# A helical minibinder against an ASCH domain protein

The starting design is a 71-residue minibinder that lays two helices against its target, an ASCH domain-containing protein from Candidatus Yanofskybacteria.

Target sequence: MANKTLILRFCSRDRKNFLEVKRGEKWVETRAAIERYAQIKKGDKLIFVCGRERLSKVVKRVAIHKSIQALFKKYKIKDVMPWVKTLTEVRNAYHSYSGYDAKIKKLGLIAWELK

Starting binder sequence: PPPPPAAGGSSAEIRERLARYQRILAEVKEEIAIFEKNLKGASGLDAQDLRDEIADLRLEERKKEAQIAAL

Predicted starting complex, target first:
Amino acid sequence: MANKTLILRFCSRDRKNFLEVKRGEKWVETRAAIERYAQIKKGDKLIFVCGRERLSKVVKRVAIHKSIQALFKKYKIKDVMPWVKTLTEVRNAYHSYSGYDAKIKKLGLIAWELK
Amino acid sequence: PPPPPAAGGSSAEIRERLARYQRILAEVKEEIAIFEKNLKGASGLDAQDLRDEIADLRLEERKKEAQIAAL
Repeated sequence: MANKTLILRFCSRDRKNFLEVKRGEKWVETRAAIERYAQIKKGDKLIFVCGRERLSKVVKRVAIHKSIQALFKKYKIKDVMPWVKTLTEVRNAYHSYSGYDAKIKKLGLIAWELK
Repeated sequence: PPPPPAAGGSSAEIRERLARYQRILAEVKEEIAIFEKNLKGASGLDAQDLRDEIADLRLEERKKEAQIAAL
């Protein structure tokens, strides 16, 4: 069975978030569920890149959640975004990405559990 | 009749795969356009991050175009 690999880049100014993935503190990665991301299944590989640094994680579980609220019924905020404390801060973080509100409403949020 | 290509399948499976690849290609093109627009206003490390992202997306674009052509 051929596993897919997806490269996910952190902006250099978000290096602390890259380190949170590396340390296992952020063990759930999320995206608006566009087809490019929805094709990623259990066993596929995510390669996280920040500047010249790379790390590899294997997807342990995949699920699509219909909303931010639905996502955080399953996961604690710290599992997804260890740097924020409140759901308001979470919404602001997703809102800061161009077009994400519309894409999340239309397609939902894919969650990848990392190992 | 000659054997089908190794990547063959039923007509329905091929049409479904084509539709998925076309959706992914459209998504990749949209992301490239967004990052290229943001690049125009960026400098320093932000610009380099955007260039690296665009380069990865253009590789994926070419790969999807080739996969579609092979169907």

On binder helix 1, Arg20, Arg23, Ile24 and Glu27 gather around target Glu35, while Glu31 pairs with target Arg36. Helix 2 presents a row of acidic side chains to target Arg13, Ser12, Arg9 and Arg36. All structures and binding outcomes here come from prediction, and none has been measured. Each mutant is built on, and compared with, the best design so far, called the reference.

## Around target Glu35 and Arg36

Replacing binder Glu60 with Asp is predicted to leave binding intact. Glu60, on helix 2, both rests against target Arg36 and forms a salt bridge with it. The shorter Asp gives up the packing but keeps the bridge, suggesting that the charge matters more. The reference keeps Glu.

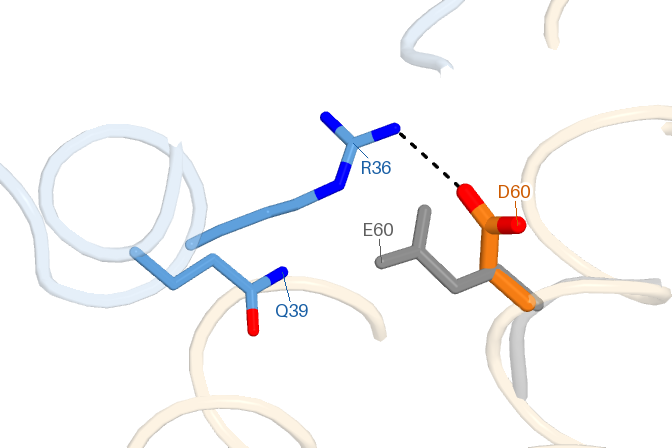
Binder Glu60 to Asp near target Arg36 and Gln39, with the old side chain gray, the new one orange and target residues blue. The close-ups each come from a single predicted structure, whose polar contacts are dashed; the text counts only contacts that most of the models share.

With binder Glu27 changed to Met, predicted affinity falls far below the reference. From helix 1, Glu27 lies against target Ile34 and Glu35 and hydrogen bonds to the backbone of Glu35 and Arg36. The mutant cannot be placed reliably on the target, so its contacts are unknown. Met has no carboxylate to accept those hydrogen bonds, which probably removes an anchor.

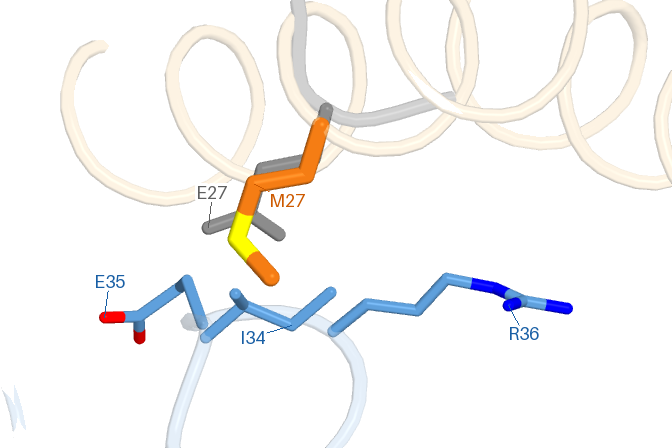
Binder Glu27 to Met, overlaid on the earlier design's pose, with target Ile34, Glu35 and Arg36.

For binder Leu57 to His, the computed binding outcome is a gain. Leu57, on helix 2, only grazes target Arg36, whereas His packs against it and adds a hydrogen bond. A compact ring with a nitrogen acceptor plausibly suits an arginine neighbor. His57 enters the reference.

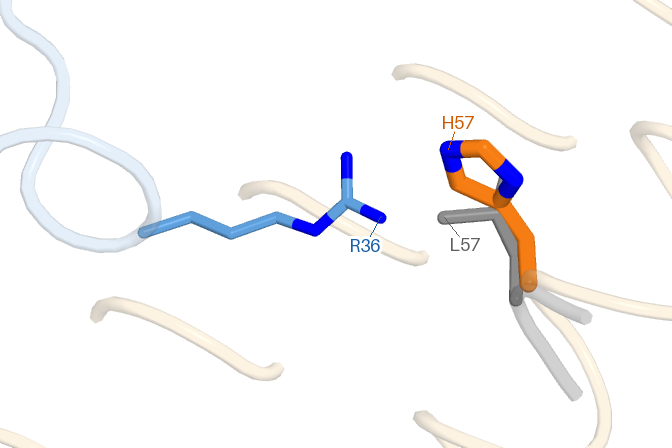
Binder Leu57 to His beside target Arg36.

## The acidic side chains facing target Arg9 and Arg36

Introducing Leu in place of binder Asp52 is expected to lower binding. Leu still touches Arg9, on a target strand, but cannot make the salt bridge that Asp does. Farther along helix 2, His57 and Glu60 lose their packing on target Arg36, and Glu60 loses its bridge too. The Asp52 charge may help position the whole helix.

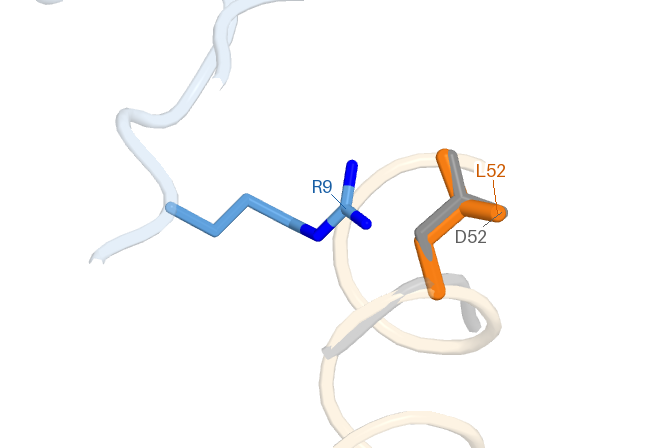
Binder Asp52 to Leu beside target Arg9.

Lengthening binder Asp56 to Glu diminishes modelled affinity. The salt bridge from this helix 2 position to target Arg9 survives, and Glu also reaches target Ile7. The contacts do not explain the loss, but it shows that preserving a charge is not always enough.

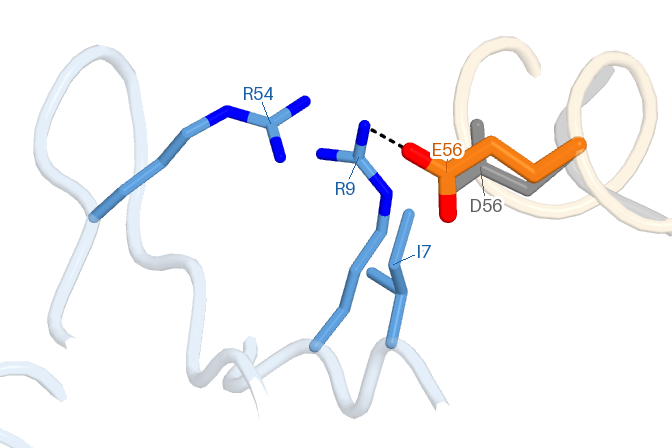
Binder Asp56 to Glu with target Ile7, Arg9 and Arg54.

The predicted result of binder Glu31 to Tyr is a loss. Tyr trades the helix 1 salt bridge with target Arg36 for packing against target Lys103, and binder Glu60 loses its hold on Arg36 as well. An aromatic contact seems poor compensation for stripping the arginine of its acidic partners.

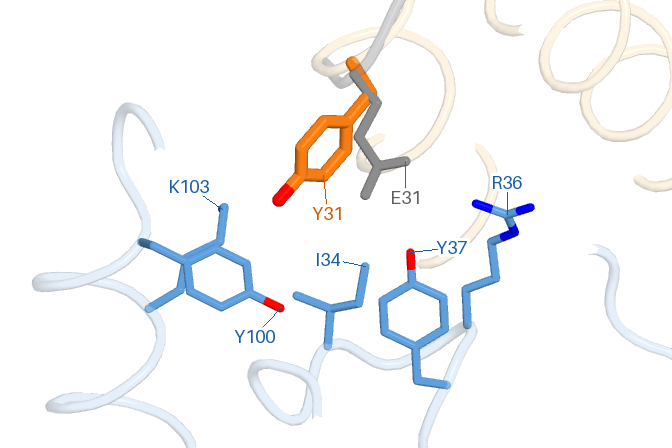
Binder Glu31 to Tyr among target Ile34, Arg36, Tyr37, Tyr100 and Lys103.

Introducing binder Asp49 to Pro, Glu53 to Leu and Asp56 to Ser together is predicted to lower binding sharply. In the reference, Asp49 sits against target Cys11 and Ser12 and hydrogen bonds to the Ser12 side chain and backbone. Glu53 leans on target Arg9, and Asp56 pairs with its charge. No dependable bound arrangement emerges for the mutant. It removes three acids and puts a helix-breaking proline into helix 2, but the damage cannot be assigned to any one replacement.

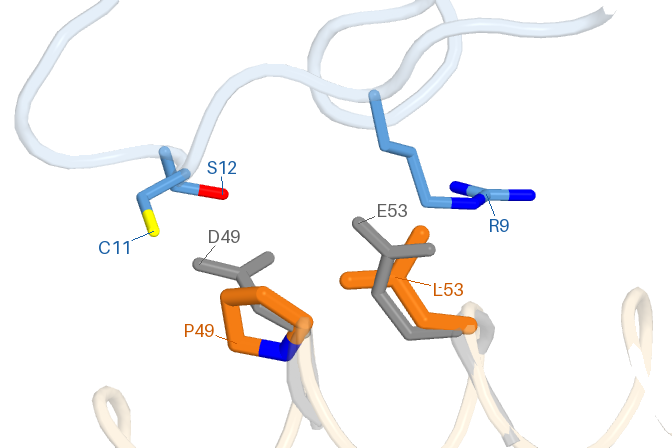
Binder Asp49 to Pro and Glu53 to Leu, overlaid on the earlier design's pose, with target Arg9, Cys11 and Ser12.

With binder Glu53 changed to Ser, computed affinity improves over the reference. Glu53 packs against target Arg9 without forming a salt bridge, while Ser hardly reaches it. A small side chain may leave the arginine more room to settle against binder Asp52 and Asp56. Ser53 is carried forward alongside His57.

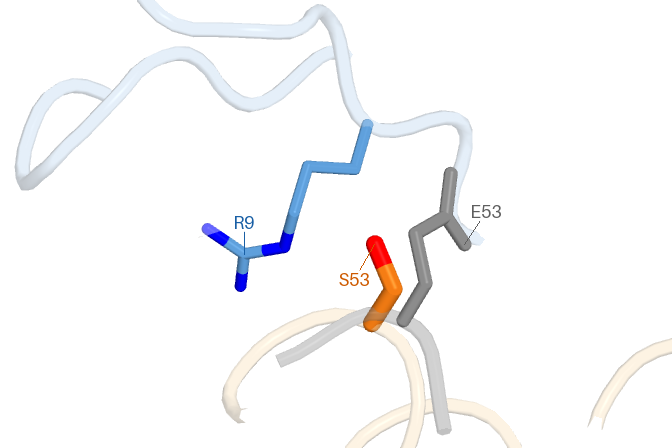
Binder Glu53 to Ser beside target Arg9.

## The margins of helix 1

For binder Ile34 to Asp, the predicted outcome is a wash. This Ile has no persistent contact with the target, and Asp only brushes target Ser98. Binder Leu45 picks up contact with target Ser12, without evident benefit. The position appears peripheral, and the reference keeps Ile.

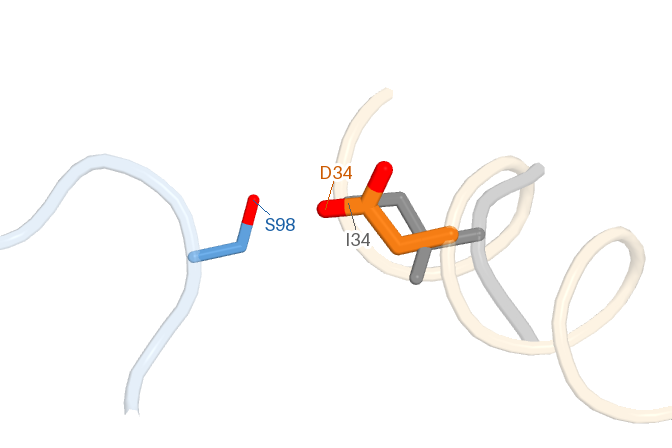
Binder Ile34 to Asp near target Ser98.

Swapping binder Arg17 for Glu is expected to leave binding about the same. Neither side chain holds a contact with the target, which probably explains why a charge reversal is tolerated. Elsewhere, binder Leu45 gains packing on target Ser12 and His57 loses it on target Arg36. Arg17 stays.

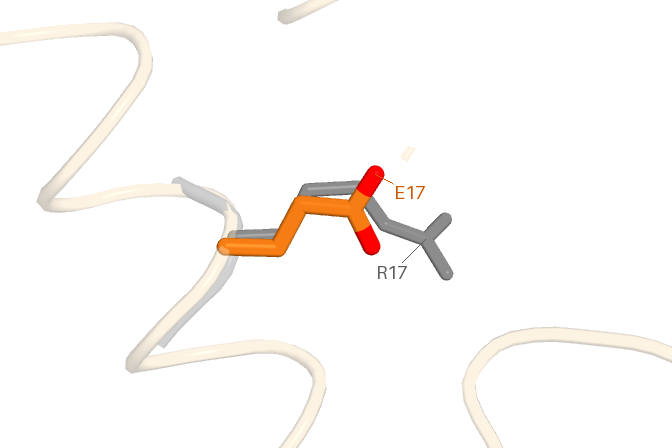
Binder Arg17 to Glu, with no target residue close enough to draw.

## Along the target's Arg9, Ser12 and Arg36

Returning binder His57 to Leu retains the reference's predicted affinity. The packing of His on target Arg36 gives way to a glancing touch, while binder Leu45 again meets target Ser12. The earlier advantage of His does not reappear now that Ser53 is present, so it may depend on its surroundings. The reference keeps His57.

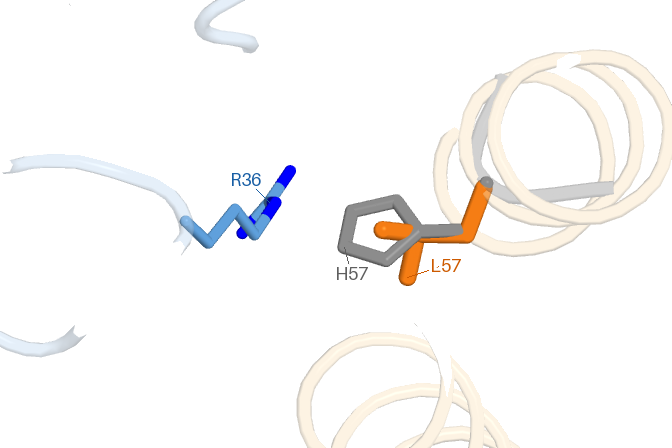
Binder His57 to Leu beside target Arg36.

For binder Arg20 to Gln, Asp49 to Ser and Glu60 to Trp combined, the modelled outcome is a large loss. Gln20 keeps the contact with target Glu35 and adds a hydrogen bond. Ser49 lets go of target Cys11 and Ser12, only skimming Arg9 and Phe10, and Trp60 covers target Arg36 without a salt bridge.

Binder Asp46 takes over the hydrogen bonds to Ser12 but abandons its bridge to target Arg13. Binder Arg23 and Ile24 also lose packing, on target Glu35 and Gln39 respectively. The missing acids are plausible causes, though this mutant cannot separate the three replacements.

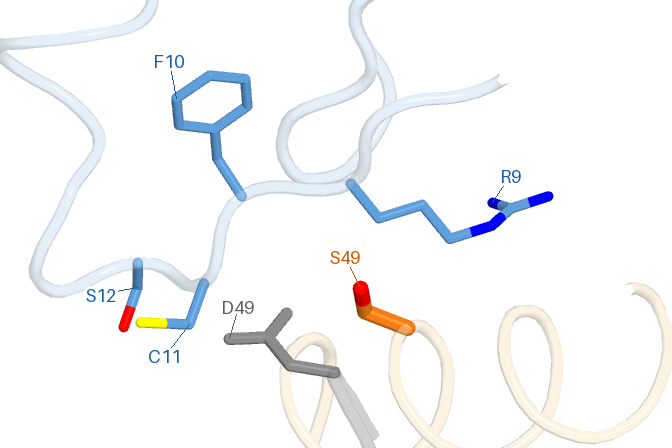
Binder Asp49 to Ser with target Arg9, Phe10, Cys11 and Ser12.

Introducing Ile in place of binder Ser53 is predicted to weaken binding greatly. Ile restores packing on target Arg9, but the neighboring Asp52 loses its salt bridge to that arginine, and binder Ile24 loses touch with target Gln39. Both Glu and Ile press on Arg9 from here, and both fare worse than Ser. This supports the idea that the arginine needs space, with a branched hydrophobic neighbor apparently especially disruptive.

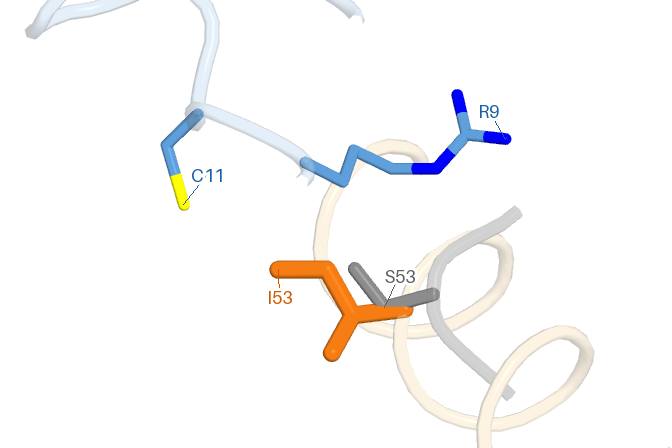
Binder Ser53 to Ile with target Arg9 and Cys11.

With binder Pro1 to Asn, Leu45 to Ile and Lys64 to Thr together, predicted affinity improves. Position 1, in the terminal loop, makes no lasting target contact with either residue. On helix 2, Ile45 packs against target Ser12 where the reference's Leu has no stable contact, and Thr64 gives up a faint touch on target Gln39. The Ile45 contact could contribute, but no replacement is tested alone, and Leu45 reaches Ser12 in other mutants without a gain. All three enter the reference.

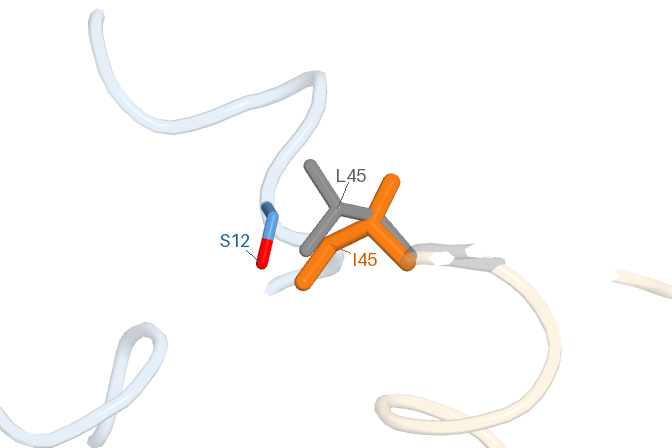
Binder Leu45 to Ile beside target Ser12.

The computed outcome of binder His57 to Trp is a heavy loss. Trp spreads across target Arg36 and Tyr37 but lacks the hydrogen bond that His makes to Arg36. Binder Glu31 switches its salt bridge from Arg36 to target Lys103, and binder Arg23 no longer packs on target Glu35. Since Leu also lacks that hydrogen bond and can be tolerated, the bulk of Trp is the likelier problem.

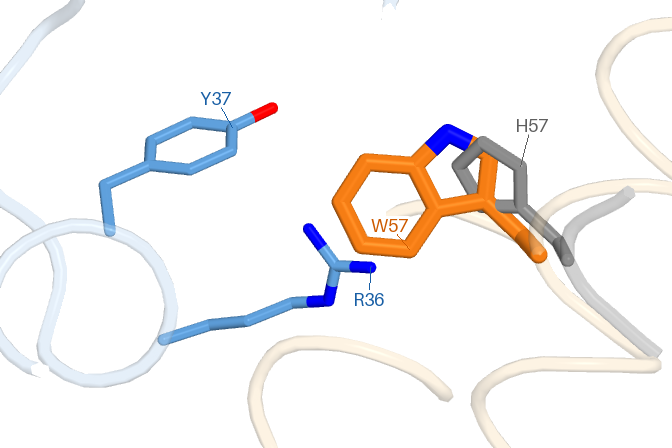
Binder His57 to Trp with target Arg36 and Tyr37.

Replacing binder Glu60 with Ile is expected to lower binding. Ile keeps the packing on target Arg36 but loses the salt bridge, and binder His57 stops packing there too. Asp at this position makes the opposite trade at no predicted cost, so the negative charge appears to be what counts.

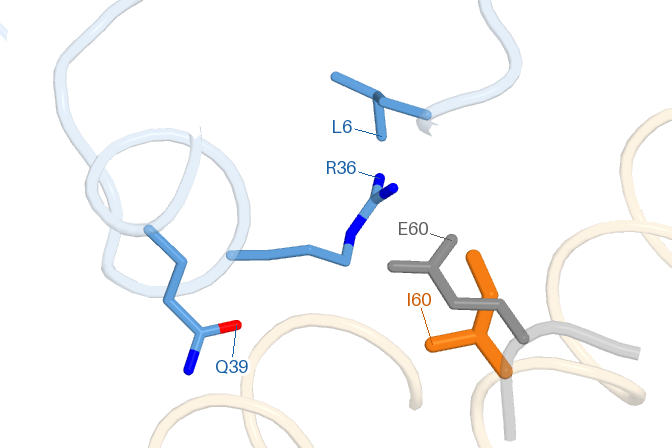
Binder Glu60 to Ile with target Leu6, Arg36 and Gln39.

## The whole interface

The best design carries Pro1 to Asn, Leu45 to Ile, Glu53 to Ser, Leu57 to His and Lys64 to Thr. It is predicted to bind far better than the starting design, with a confidently modelled interface.

Final binder sequence: NPPPPAAGGSSAEIRERLARYQRILAEVKEEIAIFEKNLKGASGIDAQDLRDSIADHRLEERKTEAQIAAL

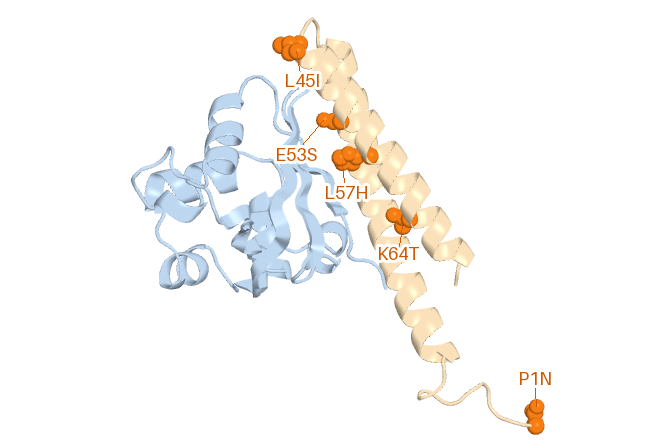
The final complex, with the target pale blue, the binder pale orange and side chains that differ from the start as orange spheres.

The predictions favor a binder that meets this target's arginines with well-placed acids. Target Arg9 takes Asp at binder positions 52 and 56, with a small residue such as Ser at 53. Target Arg36 takes Glu31 and either Glu or Asp at 60, with a moderately sized neighbor at 57: His, or Leu in the presence of Ser53. Binder Glu27 appears essential for gripping the backbone of target Glu35 and Arg36.

Less directly tested are the binder's Arg20, Arg23 and Ile24 around target Glu35, Asp46 at target Arg13, and Ile45 and Asp49 at target Ser12. Binder positions 17 and 34 tolerate an acid. The predictions disfavor exchanging the anchoring acids for hydrophobic residues, lengthening Asp56, or crowding positions 53 and 57, even when the new side chain touches more of the target.